# Side-chain swaps in a minibinder against a DUF6362 protein

The starting design is a 64-residue minibinder that lays two helices against its target, a DUF6362 domain-containing protein from Alphaproteobacteria. All structures and outcomes here come from computation, not from experiment.

Target sequence: MADEWTRAMVADRLDLAADVMRSMPPVRPRGYVSAWPEYVSTFADQVEQEPRMKKPLPSPRMITQADEAMLWLRWVDKDIGEILWARANRDAWKKISWHHGISRSAANRRHEYGLAVIVWKLNGRTVPRKRSMEYVIEQTV

Starting design: MTLEEYKEALKSAQQIEKQRMKNLFDAIYDGEPDAVARRNFAKTLAIRSLVSTLKIIVAALENQ

Predicted structure:
């Protein structure tokens, strides 16, 4: 049985989904291997052989978790889902504010609200329609 | 292919990546089945791998 979800855990899973997309490994060319210049293959091999892993490669479990987290976005309005995804991709609040035509504080509040809504749904609760964003947020950790 | 041709391919692949993200969001919010959204996620991962490949090729050619 899973532990109770928190806003930080939801944010971490959305971050993971963005990381999975950024961390997809290069695909070796197929078909006409001789069409690739030899130095391209050598350079790619050198990059793959570097001794330090700066970023982990996605595991099948990470890909499954990323896929699930993307579906959680259905539970929030599209504007809020876009804000959540932009933050998972580390977009600056200034950029988000400009794109959505809102203040930075409003963008931050909508982000927190989006996380809270997902937390309510994951914990099996129904988001109340007559309560403020602040109430919904305050009822989550 | 030349360096400039690979740079154009990279630019095109990055445009396709943006379109794939839009298609994924559309599938999420337009009431499509979960399977459709998952398929679009998989297609987005595939284009990310192509973009990564093209970035490596361009970097290799620029280092000559």
């Amino acid at each position: 049985m899973a532990d109770e979800w928190t806003r930080a855990m939801v944010a971490d899973r959305l971050d993971l989904a963005a990381d999975v997309m950024r961390s997809m490994p290069p695909v070796r060319p197929r078909g006409y291997v001789s069409a690739w210049p030899e130095y391209v293959s050598t350079f790619a091999d050198q990059v793959e052989q570097e001794p330090r892993m700066k970023k982990p490669l996605p595991s099948p479990r990470m890909i499954t978790q990323a896929d699930e987290a993307m579906l959680w976005l259905r539970w929030v309005d599209k504007d809020i889902g876009e804000i959540l995804w932009a933050r998972a991709n580390r977009d600056a609040w200034k950029k988000i504010s400009w794109h959505h035509g809102i203040s930075r504080s409003a963008a931050n509040r909508r982000h927190e609200y989006g996380l809270a809504v997902i937390v309510w749904k994951l914990n099996g609760r129904t988001v109340p329609r007559k309560r403020s964003m602040e109430y919904v947020i305050e009822q989550t950790v | 292919m030349t360096l400039e041709e690979y740079k154009e391919a990279l630019k095109s692949a990055q445009q396709i990546e943006k379109q794939r993200m839009k298609n994924l969001f559309d599938a999420i919010y337009d009431g499509e089945p979960d399977a459709v959204a998952r398929r679009n996620f998989a297609k987005t991962l595939a284009i990310r791998s192509l973009v990564s490949t093209l970035k490596i090729i361009v970097a290799a050619l620029e280092n000559q």

On the binder's first helix, L24, F25, I28 and Y29 cover a patch around target M70, L73 and W85. On the second, D34 and R38 form salt bridges with target R74 and D67, while F41 and L45 meet target M21. That helix continues past the target's M24–V27 loop toward its W36, Y39 and F43.

## Trial 1: Y29F

What is the expected effect of Y29F on binding?

Probably little, so the start remains the working design. Binder Y29 hydrogen-bonds to the backbone of target L73. Phenylalanine gives up that bond but still rests against target L73 and K78, suggesting that the hydroxyl is dispensable.

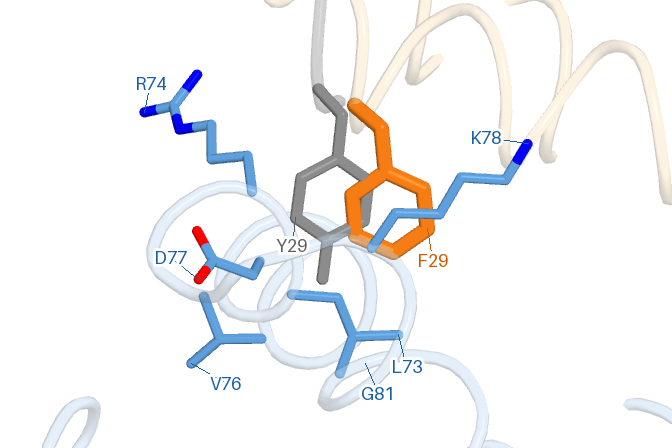
Y29F, with the old side chain in gray, the new one in orange, and target residues including L73, K78 and G81 in blue. In every panel, a dashed line is a polar contact in that particular model; the description keeps to bonds found in a majority of the models.

## Trial 2: S52K

Does S52K tend to improve or spoil binding?

It is predicted to improve it, and K52 joins the working design. On the second helix, serine only leans on target P26. Lysine keeps that contact and hydrogen-bonds to the backbone of target R22 and M24, so its longer reach is the likely benefit.

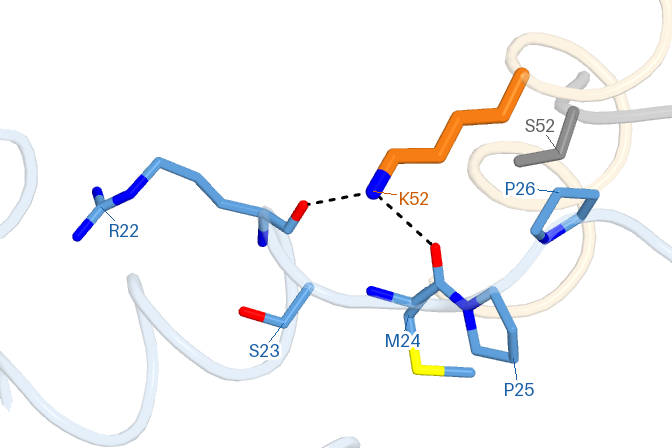
S52K beside target R22, M24 and P26.

## Trial 3: F41I

Could F41I cost the binder some of its grip?

The modelled grip stays about as before, and the swap is not kept. Binder F41 lies among target M21, A66, D67 and M70, of which the smaller isoleucine reaches only M70. The contacts do not explain why this loss is tolerated.

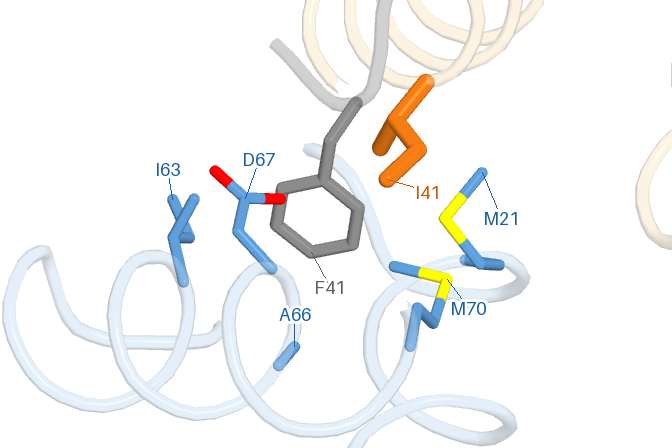
F41I with target M21, A66, D67 and M70.

## Trial 4: M1I

If we make M1I, do we lose affinity?

No, predicted affinity holds about level, and the working design is unchanged. Neither residue makes lasting contact with the target from this position at the start of the binder chain.

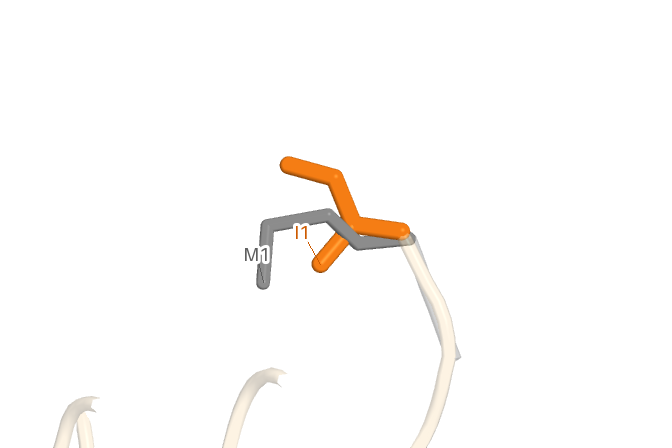
M1I in overlay, with no target residue near enough to draw.

## Trial 5: F41D

Is F41D positive, negative or neutral for affinity?

Strongly negative, by prediction, so F41 stays. The variant cannot be placed reliably on the target. Aspartate would remove the ring from target M21 and M70 and bring a negative charge near target D67, both plausible penalties.

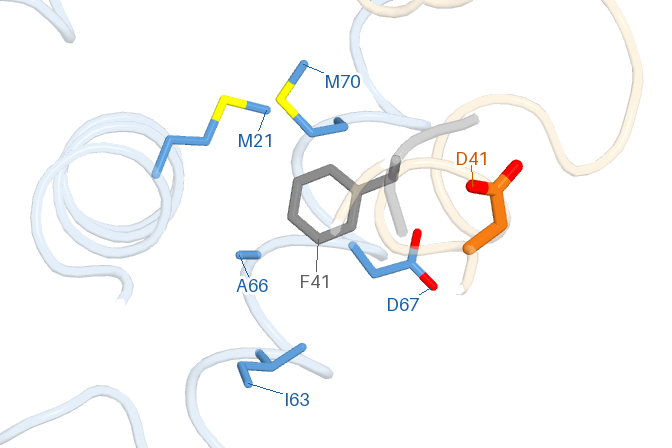
F41D laid onto the earlier design's pose, near target M21, D67 and M70.

## Trial 6: I28W

Does I28W weaken or strengthen the association?

It greatly weakens the computed association and is dropped. On the first helix, I28 nestles against target M70, L73 and R74. With tryptophan no dependable binding arrangement emerges, perhaps because the double ring is too bulky for that space.

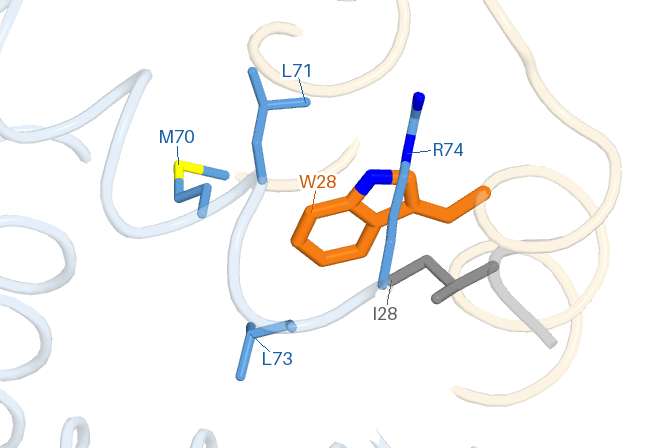
I28W with target M70, L71, L73 and R74.

## Trial 7: M21V

What should we expect from M21V in the binder?

Binding is predicted to be about the same, and methionine stays. From the first helix it touches the target's own M21 and W85, while the shorter valine has no consistent partner. Those contacts seem to contribute little.

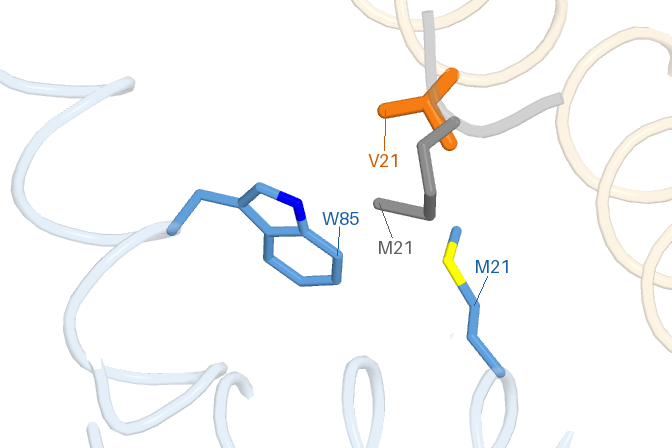
Binder swap M21V near target M21 and W85.

## Trial 8: F41Y

Would F41Y help or harm binding?

Neither, in the model, so it is not adopted. Tyrosine preserves the ring's contacts with target M21, A66, D67 and M70, and adds a hydrogen bond to the backbone of target A17. The cost of taking its hydroxyl out of water may cancel that gain.

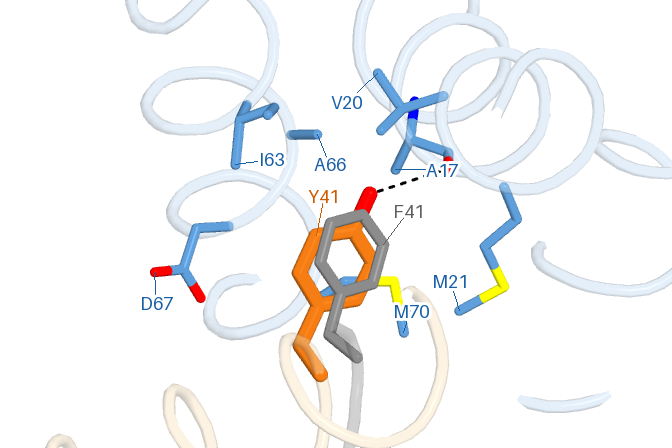
F41Y among target A17, M21, D67 and M70.

## Trial 9: I56Y

Might I56Y loosen the binder's hold?

No, the predicted hold is much the same, and I56 remains. Late in the second helix, isoleucine touches target P26. Tyrosine also reaches target W36, so there appears to be room for a ring but little reward for it.

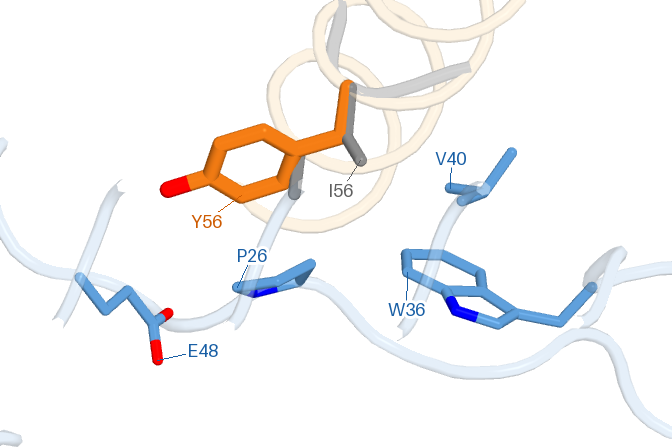
I56Y in overlay, with target P26, W36 and V40.

## Trial 10: L45Q

Do we give up affinity with L45Q?

Yes, predicted affinity falls sharply, and L45 stays. Leucine sits against target V20, M21 and M24, whereas the glutamine variant has no trustworthy placement. A polar amide probably suits this greasy patch poorly.

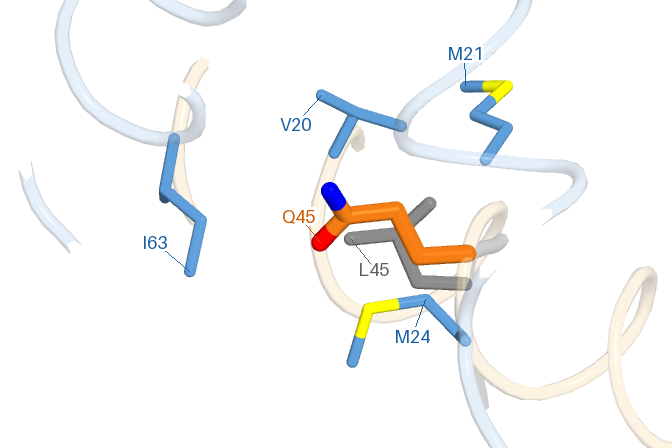
L45Q with target V20, M21 and M24.

## Trial 11: L50T

How does L50T rate for affinity?

It is predicted to be positive, and T50 is carried forward. Both leucine and threonine only graze target V27 from the second helix, so the contacts leave the gain unexplained.

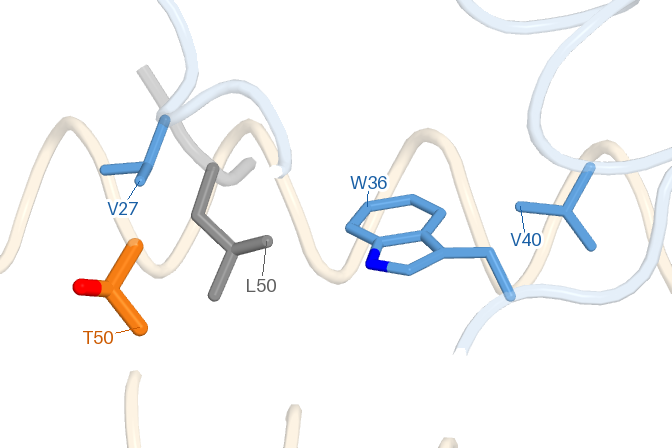
L50T near target V27, W36 and V40.

## Trial 12: F41I

With T50 in the binder, does F41I strengthen or weaken the association?

It weakens the modelled association greatly and is rejected. Isoleucine keeps target D67 and M70 but loses M21 and A66, and binder R38 loses its salt bridge to target D67. The same swap is neutral in trial 3, so tolerance in one design need not carry over to a close relative.

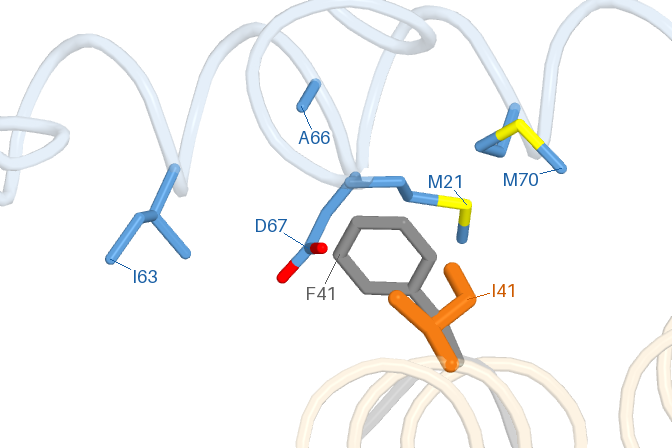
F41I beside target M21, A66, D67 and M70.

## Trial 13: D34L

What is the likely binding outcome of D34L?

Much weaker binding is predicted, so D34 stays. Leucine still touches target L71 and adds D67, but cannot form aspartate's salt bridge with target R74. The binder shifts, and its M21 and L24 lose contacts, suggesting that the charge pair helps position both helices.

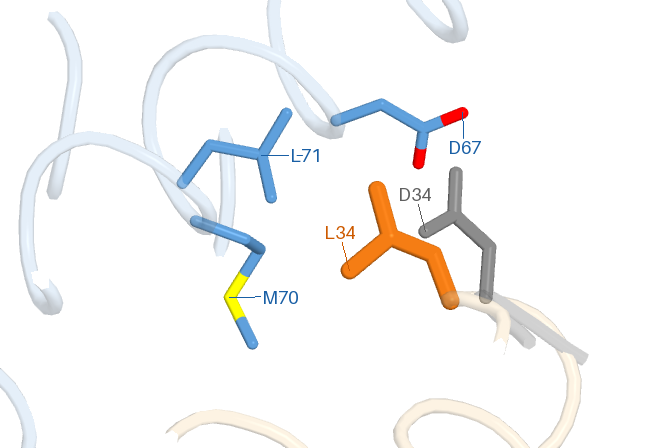
D34L in overlay, with target D67, M70 and L71.

## Trial 14: F41L

Is F41L apt to improve binding or spoil it?

It is expected to weaken it, and F41 remains. Leucine retains only target D67, losing M21, A66 and M70. Hydrophobic character alone appears to be an unreliable substitute for a broad aromatic ring.

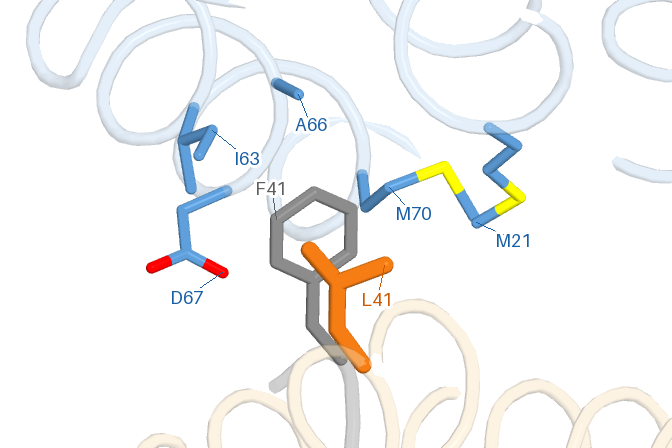
F41L with target M21, A66, D67 and M70.

## Trial 15: K52H

Could K52H cost some grip on the target?

No, the computed grip hardly changes, and the working design keeps K52. Histidine loses the hydrogen bond to the backbone of target R22, but retains the one to M24 and still touches P26. Reaching the target's backbone may matter more than which donor does it.

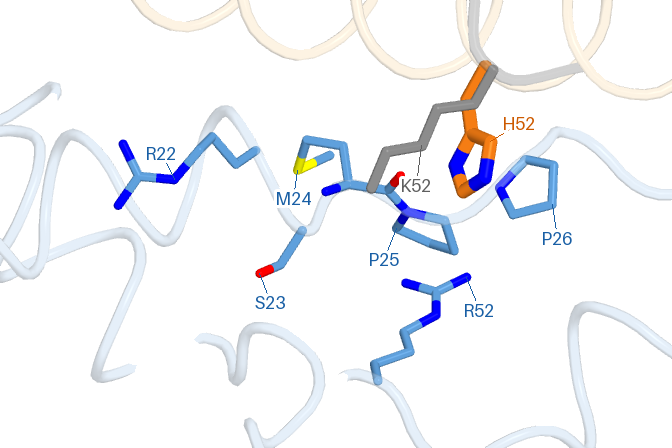
K52H beside target R22, M24 and P26.

## Trial 16: R48I

If we make R48I, does affinity drop?

No, predicted affinity rises, and I48 enters the working design. On the second helix, arginine touches target M21 and hydrogen-bonds to its backbone. Isoleucine forgoes the bond and lies against both target M21 and M24, which probably favor a compact nonpolar neighbor.

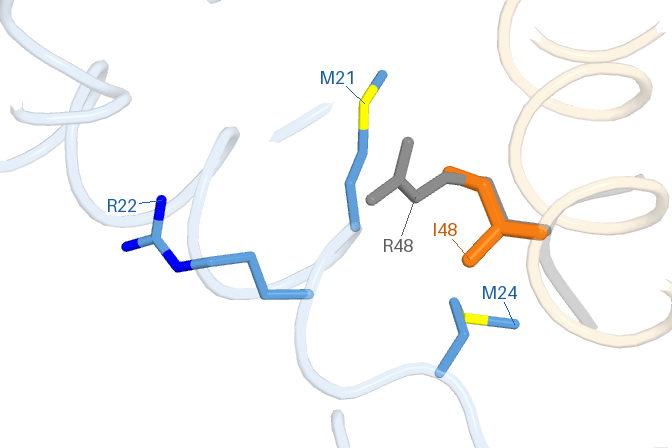
R48I with target M21, R22 and M24.

## Trial 17: Y29F

In this working design, is Y29F a gain, a loss or neither?

Neither, by prediction, so Y29 stays. As in trial 1, the hydrogen bond to the backbone of target L73 disappears, while the ring keeps target L73 and K78 and picks up G81.

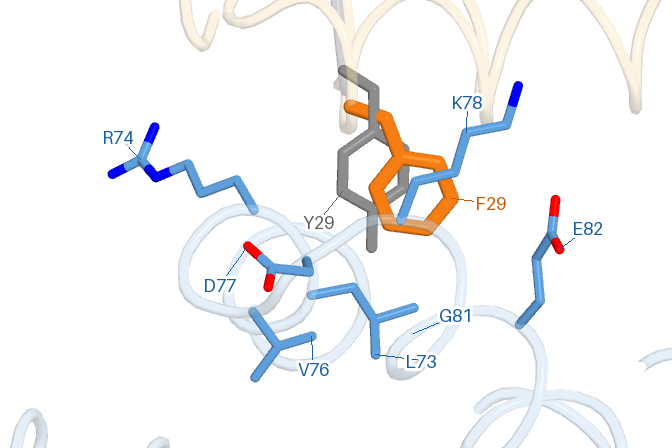
Y29F near target L73, K78 and G81.

## The final design

The best design overall carries S52K, L50T and R48I. It is predicted to bind far better than the start, and its interface is modelled with confidence.

Final sequence: MTLEEYKEALKSAQQIEKQRMKNLFDAIYDGEPDAVARRNFAKTLAIISTVKTLKIIVAALENQ

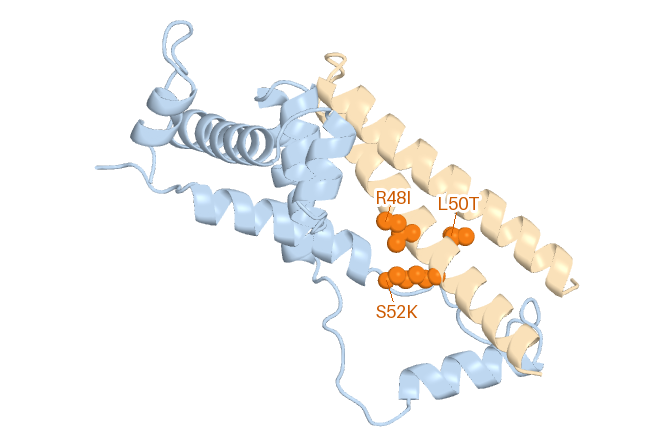
The final complex, with the target in pale blue, the binder in pale orange, and side chains that differ from the start as orange spheres.

## What does this target want from a binder?

The predictions favor a nonpolar core facing the target's methionines. That means isoleucine at binder position 28, phenylalanine or tyrosine at 41, leucine at 45, and isoleucine over arginine at 48.

Around that core, they favor binder D34 paired with target R74, and lysine or histidine at binder position 52 to donate hydrogen bonds to the target's backbone. Threonine is preferred to leucine at binder position 50 for reasons that remain unclear, while positions 1, 21, 29 and 56 tolerate the swaps tried.

In the binder, the predictions argue against tryptophan's bulk at 28, losing the acid at 34, an acidic or smaller aliphatic side chain at 41, and a polar amide at 45.